# Fitting a minibinder to a charged and hydrophobic surface

The chemical problem at this site is that hydrophobic side chains lie among acidic and basic ones, so a binder must cover the former while giving the latter partners or access to water. The target is a DUF6471 domain-containing protein from Betaproteobacteria, and the binder is a helical protein of 90 residues.

Target: MSKRGRPIADAGAQQARPTEAQAKLDFEVEADLMLKRHMIRLDWGYQDLAEALKPLGITRTATAINRRINRGNFSAGFLLACLAAMRVEVTLRPEEGQADQAI

Starting binder: SRRTERLAVDMFRKMLLLLRRGRRSLREAAYDLLLFYEYFPDLFEEFARELAEELSEEEQERMIRLMEERGNLEAKRIFERAVREYRRRQ

Modelled complex:
Amino acid sequence: MSKRGRPIADAGAQQARPTEAQAKLDFEVEADLMLKRHMIRLDWGYQDLAEALKPLGITRTATAINRRINRGNFSAGFLLACLAAMRVEVTLRPEEGQADQAI
Amino acid sequence: SRRTERLAVDMFRKMLLLLRRGRRSLREAAYDLLLFYEYFPDLFEEFARELAEELSEEEQERMIRLMEERGNLEAKRIFERAVREYRRRQ
């Protein structure tokens, strides 16, 4: 079924282009979700994560890790360290269609 | 009860936020929802009711299909019930 409502009549459904600050927060939320999905899968609290980070050379209290994660603006390096501590493999795949640069 | 229950509530709210902003796919959301079913079945039922209210009819049907693709028929039935109850109230 084709849907062709006027955007003005459905202004609440329109996704305005995000500001840079909003976009940044969205991606910080995505990183937070990634960490918490694996913490849930493993049934890990922040103490477990803190212990698992020590062999990787990161020594911080569970309280400090909890605060850093829930503040939401942790570094990409910290994200990768936490995923490694949870033994999560990070695989990056280009989206299809990137060959449009072939001339 | 698992000690990560608070994380699950926080995850669900953030998953909904990203869905509303167009940053998260239904496939990604289905994966998280089935995790909630596995570890937090009581929360899953409540989350399913909230999600049914947030999704369009097309999105509801896609979510049902995604749950079926992953082989979780009980989660599928719970979500289907939440969708039917929501639609009945409309």

Every structure and binding outcome here is computed, not measured. Each design is compared with the template, the best design so far.

## The first helix and its flanking loops

The predicted verdict on leucine 7 to isoleucine is improved binding. Either side chain, in the binder's first helix, lies against target Lys36, Met39, Ile40 and Tyr46, and binder Thr4 now also touches target Trp44. The branched shape may fit this largely hydrophobic patch better. Ile7 enters the template.

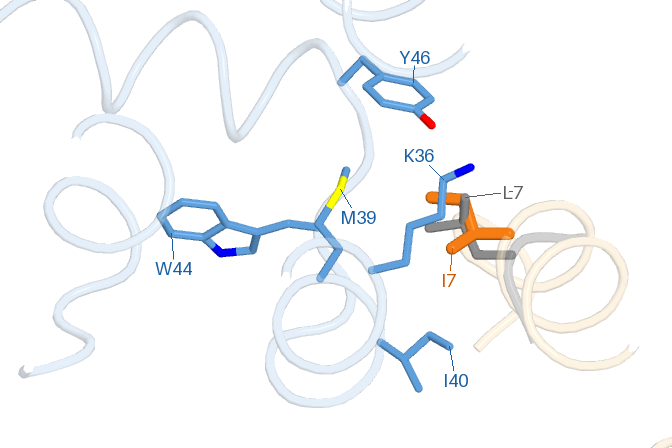
Leucine 7 to isoleucine near target Met39, Ile40 and Tyr46, with the old side chain gray, the new one orange and target residues blue. Throughout, dashed lines are the polar contacts of just the one model drawn; some don't hold up in repeat predictions, and the text doesn't count them.

Taken together, methionine 15 to leucine and glycine 22 to leucine appear to disfavor binding in the model. Binder position 15 only grazes target Leu33 either way, while Leu22 gains contact with target Ala9. The loop after the first helix may need glycine's flexibility, but the pair cannot be separated.

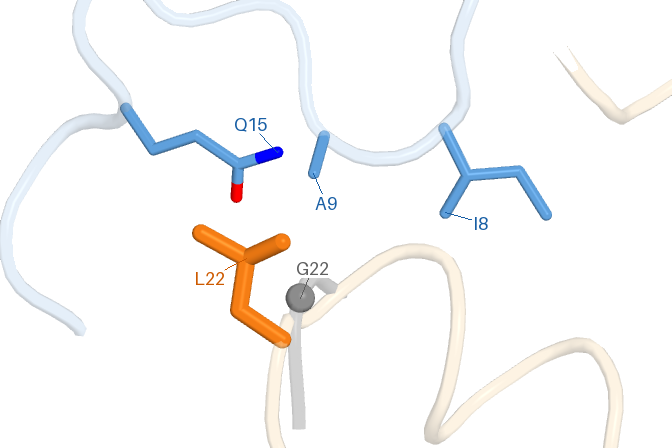
Glycine 22 to leucine near target Ile8, Ala9 and Gln15.

In the modelled complex, a design combining serine 1 to asparagine, lysine 14 to arginine, phenylalanine 40 to tyrosine and glutamate 57 to methionine binds far less favorably. Binder Arg14 keeps lysine's salt bridge to target Asp32, Tyr40 still meets target Ile40, and positions 1 and 57 make no lasting contact. Binder Asp10 loses its salt bridge to target Lys36, which may contribute, though no single replacement can be blamed.

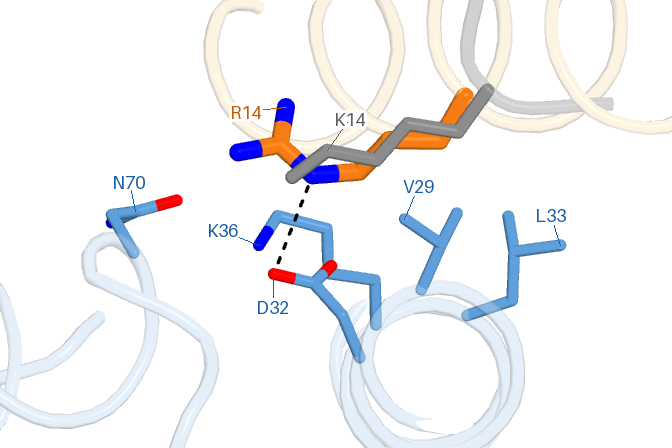
Lysine 14 to arginine near target Val29, Asp32, Leu33 and Lys36.

Serine 1 to methionine with arginine 3 to lysine may render the binder more potent, by prediction. Position 1 stays off the target. In the binder's N-terminal loop, Lys3 gives up arginine's salt bridge to target Asp43 but keeps the one to Asp48, hydrogen-bonds to Asp43 through the backbone, and rests against Asp43 and Trp44. This closer fit is a plausible but unisolated cause, and both replacements join the template.

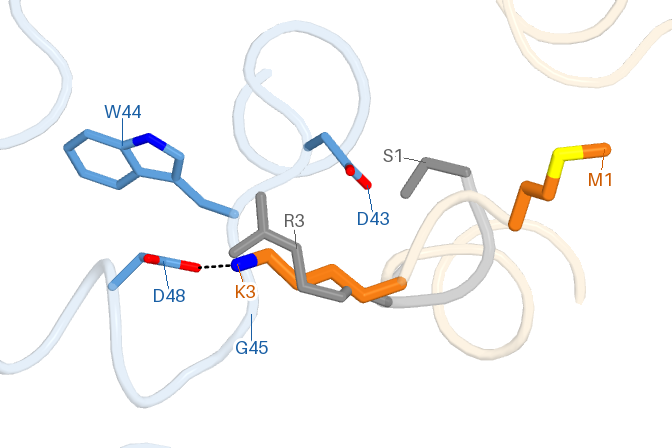
Arginine 3 to lysine and serine 1 to methionine, with target Asp43, Trp44 and Asp48.

The computed verdict on methionine 15 to glutamine, arginine 21 to glutamine, arginine 23 to histidine and aspartate 32 to alanine is greatly reduced binding. In the template, binder Arg21 and Arg23 pair with target Asp26, and binder Asp32 with target Arg37. Removing these charges may strip away important anchors, but no reliable pose emerges to show the new contacts.

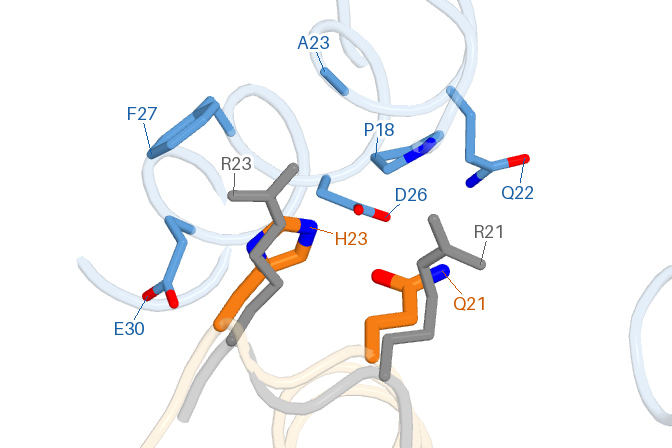
Arginine 21 to glutamine and arginine 23 to histidine, laid onto the earlier pose near target Gln22, Asp26 and Phe27.

## The second helix and the N-terminal loop

As a pair, leucine 26 to phenylalanine and glutamate 58 to serine appear binding-neutral in the prediction. The ring reaches from the binder's second helix to target Ile8, which leucine did not steadily touch, while position 58 stays clear. An added contact need not bring a gain, and the template stands.

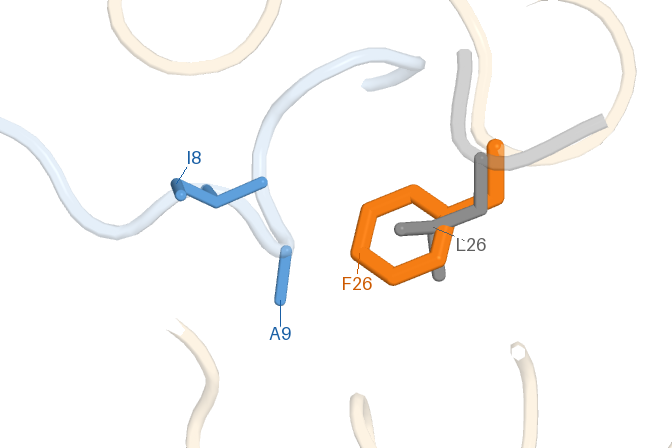
Leucine 26 to phenylalanine near target Ile8 and Ala9, with the old binder laid onto the new pose.

In the computed complex, the lysine 3 to leucine variant binds far less favorably. Leucine touches only target Gly45, losing the Asp48 salt bridge and the Asp43 hydrogen bond, and binder Arg2 and Thr4 lose contacts too. This single replacement suggests that a positive charge here holds the whole loop against the acidic patch.

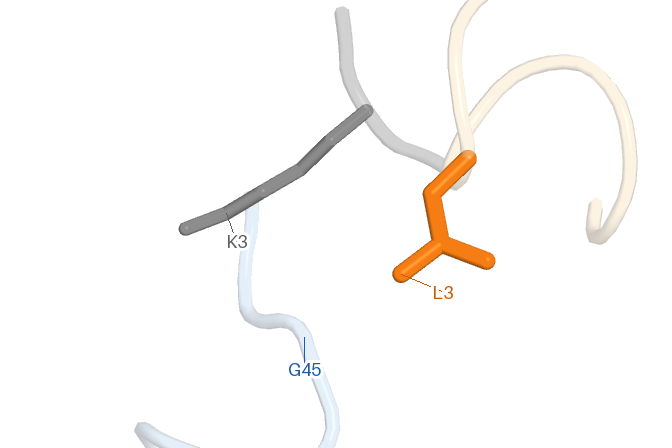
Lysine 3 to leucine beside target Gly45, with the old binder laid onto the new pose.

Lysine 3 to arginine with threonine 4 to histidine is expected to render the binder much less potent. Arg3 keeps only the bridge to target Asp48. His4 hydrogen-bonds to the target backbone from Asp43 to Gly45 but abandons threonine's contact with Ile40, and binder Arg2 disengages. Since earlier templates accommodate Arg3, the bulkier histidine is a suspect, though arginine may share the cost.

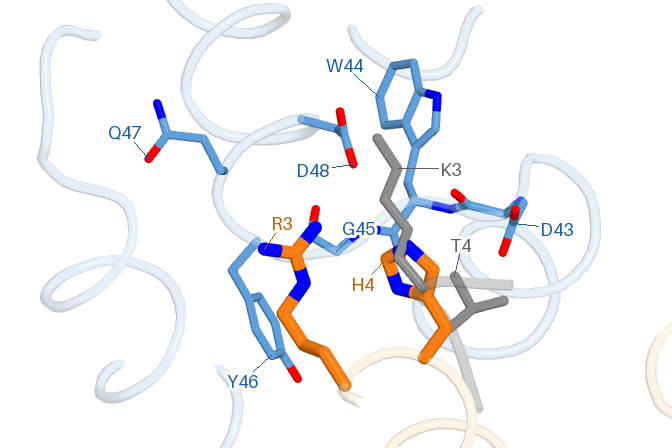
Threonine 4 to histidine and lysine 3 to arginine near target Asp43, Trp44, Gly45 and Asp48, with the old binder laid onto the new pose.

## The helical face and the target's N-terminal segment

The predicted verdict on methionine 11 to alanine, leucine 26 to phenylalanine, phenylalanine 40 to isoleucine and glutamate 59 to alanine is improved binding. Binder Met11 lay against target Leu33, Arg37 and Ile40, whereas alanine only brushes the surface. Binder Ile40 preserves the contact with target Ile40.

Meanwhile, binder Phe26 covers target Ile8, Ala9 and Asp10, binder Ala59 meets target Ala9, and binder Ser56 gains a backbone hydrogen bond to target Ile8. Smaller side chains may let the partners settle together, but the credit cannot be divided. All four replacements enter the template.

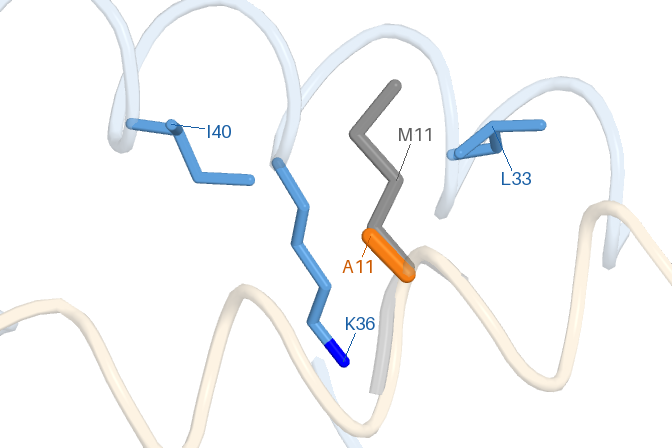
Methionine 11 to alanine near target Leu33, Lys36 and Ile40, with the old binder laid onto the new pose.

Together, glycine 22 to leucine and glutamine 90 to methionine appear to disfavor binding in the model. Like glycine, Leu22 only skims the target around Gln14, and position 90 makes no lasting contact. Both designs carrying Leu22 fall behind, which suggests a loop that prefers glycine.

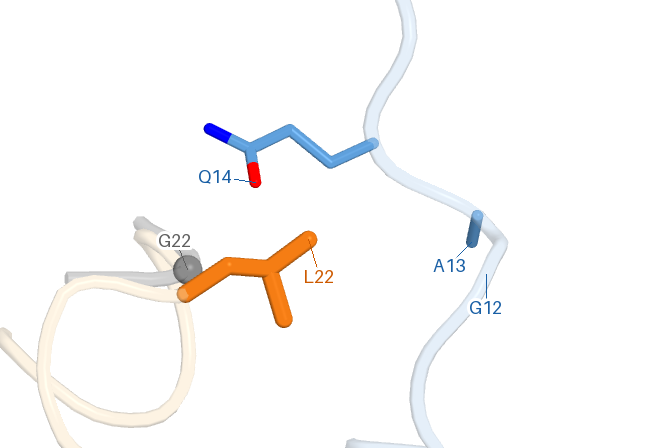
Glycine 22 to leucine near target Gly12, Ala13 and Gln14.

In the modelled complex, the variant with leucine 18 to phenylalanine and leucine 55 to tyrosine binds far less favorably. Phe18 keeps leucine's neighbors, target Asp26, Val29 and Glu30, while Tyr55 adds target Arg6 to its Ile8 contact. Binder Lys3, Arg20 and Arg23 each lose an interaction, so one or both rings may be too bulky.

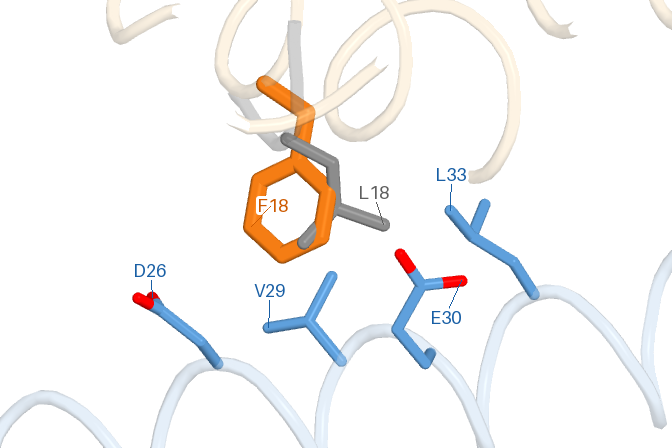
Leucine 18 to phenylalanine near target Asp26, Val29 and Glu30.

Combining alanine 8 to isoleucine, arginine 21 to serine, glutamate 54 to tyrosine and alanine 59 to glutamate is predicted to render the binder much less potent. Binder Ile8 still touches target Ile40, but Ser21 cannot bridge to target Asp26. Tyr54 trades a backbone hydrogen bond to target Ile8 for packing, and Glu59 leaves target Ala9. The pose shifts and the binder's N-terminal loop loosens, so the cause may be shared.

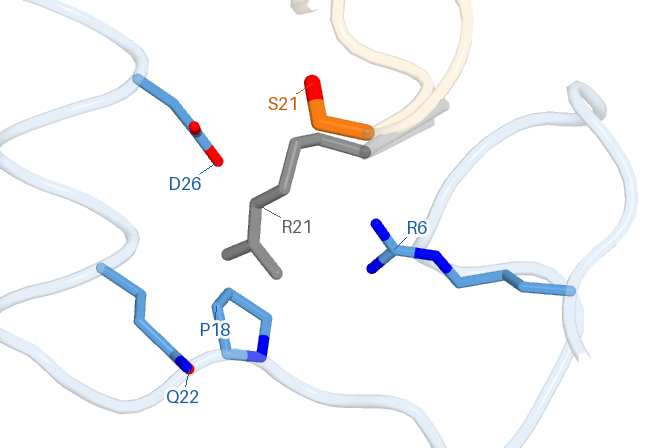
Arginine 21 to serine near target Arg6, Gln22 and Asp26.

The computed verdict on arginine 20 to glutamine is essentially unchanged binding. Both side chains, late in the first helix, lie against target Ile8, and glutamine adds a backbone hydrogen bond to target Gln15. The charge seems dispensable, although the template keeps Arg20.

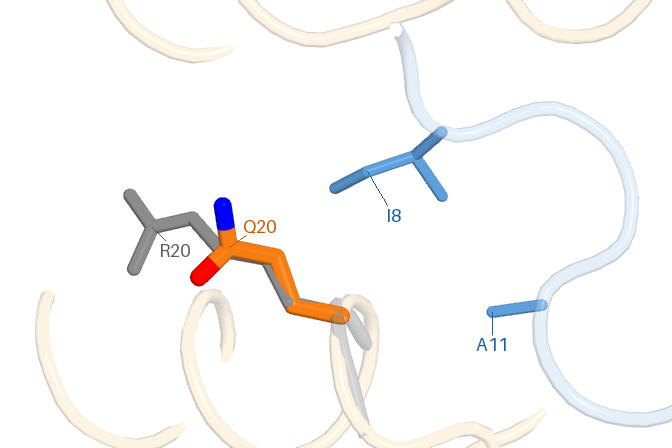
Arginine 20 to glutamine near target Ile8 and Ala11.

Taken on its own, phenylalanine 26 to leucine appears binding-neutral in the model. Leucine retains target Asp10 but releases Ile8 and Ala9. The ring therefore seems unlikely to explain the earlier gain from four replacements, though it stays in the template.

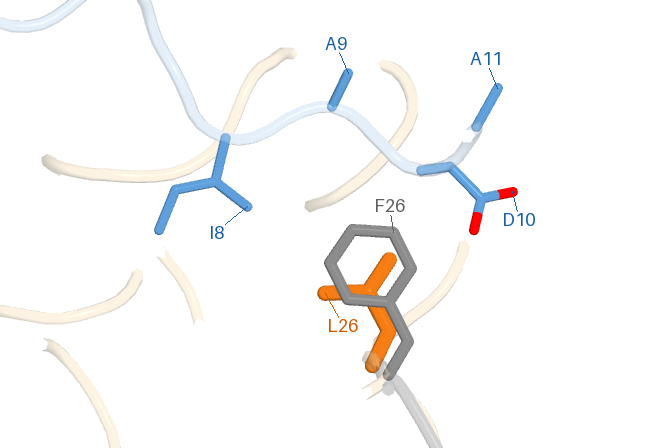
Phenylalanine 26 to leucine near target Ile8, Ala9 and Asp10.

In the computed complex, the serine 56 to leucine variant binds about as favorably as the template. This binder loop residue loses serine's side-chain hydrogen bond to target Ile8 but keeps the backbone one, and lies along target Pro7 to Ala9. Extra packing may offset the lost bond. Ser56 remains.

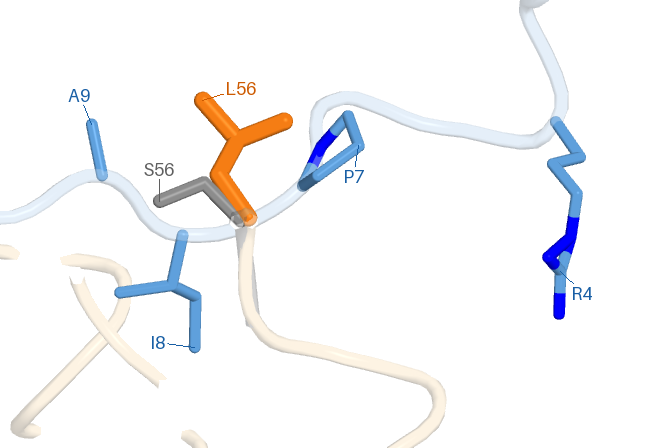
Serine 56 to leucine near target Pro7, Ile8 and Ala9.

## The middle of the first helix

Aspartate 10 to asparagine is expected to leave the binder about equally potent. Its salt bridge to target Lys36 becomes a hydrogen bond, while its repulsion from target Asp32 disappears, and the effects may cancel. The loss of this bridge alone thus seems a poor explanation for the Arg14 design's setback. The template keeps Asp10.

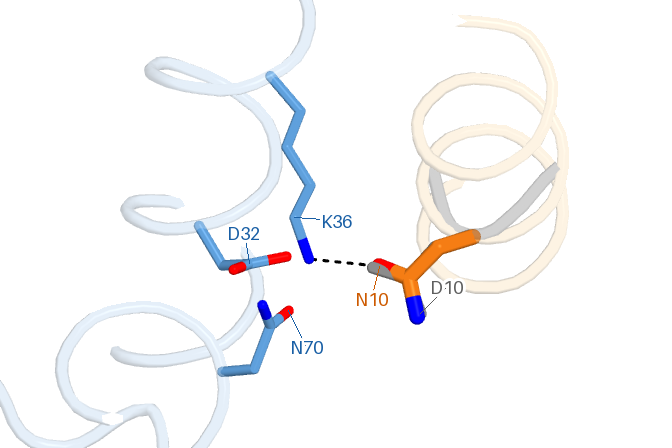
Aspartate 10 to asparagine near target Asp32 and Lys36.

The predicted verdict on isoleucine 7 to leucine with methionine 15 to arginine is reduced binding. Leu7 keeps the same neighbors but undoes an earlier gain, and binder Arg2 and Lys3 lose their hold on target Asp43. Where methionine grazed target Leu33, Arg15 pairs with target Glu30 yet approaches the like-charged Arg37, so its own effect is uncertain.

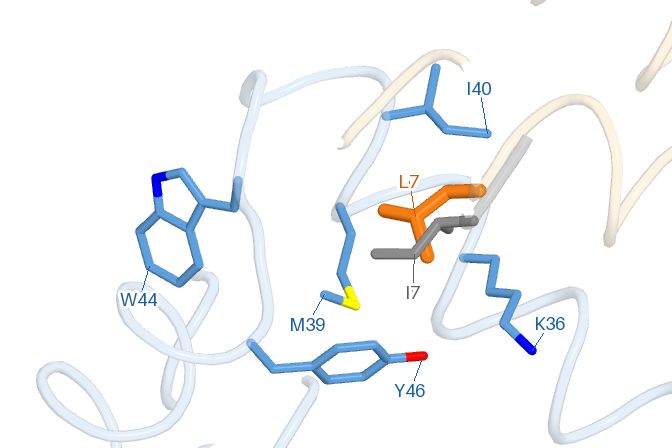
Isoleucine 7 to leucine near target Met39, Ile40 and Tyr46.

## What the target asks of a binder

The best design carries Met1, Lys3, Ile7, Ala11, Phe26, Ile40 and Ala59. It has a confidently modelled interface and is predicted to bind far better than the starting binder.

Final binder: MRKTERIAVDAFRKMLLLLRRGRRSFREAAYDLLLFYEYIPDLFEEFARELAEELSEEAQERMIRLMEERGNLEAKRIFERAVREYRRRQ

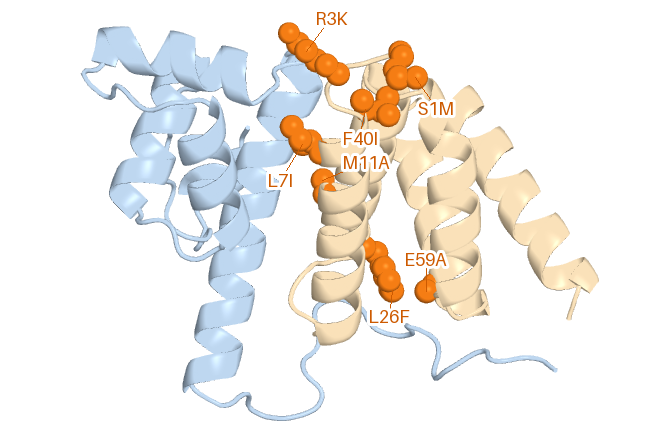
The final complex, with the target pale blue, the binder pale orange and side chains that differ from the start as orange spheres.

The predictions most clearly favor a positive charge at binder position 3, facing target Asp48, and isoleucine at position 7, against target Met39, Ile40 and Tyr46. Evidence from combined replacements favors compact Thr4, small Ala11 and Ala59, aliphatic Leu18 and Leu55, and flexible Gly22. It also supports retaining the binder charges that face target Asp26 and Arg37, and the backbone pairing with target Ile8. Binder positions 10, 20, 26 and 56 tolerate the alternatives tried.

The predictions argue against a hydrophobic residue at position 3 and, less certainly, against added bulk at 4, 18, 22 or 55 and the removal of several salt bridges at once.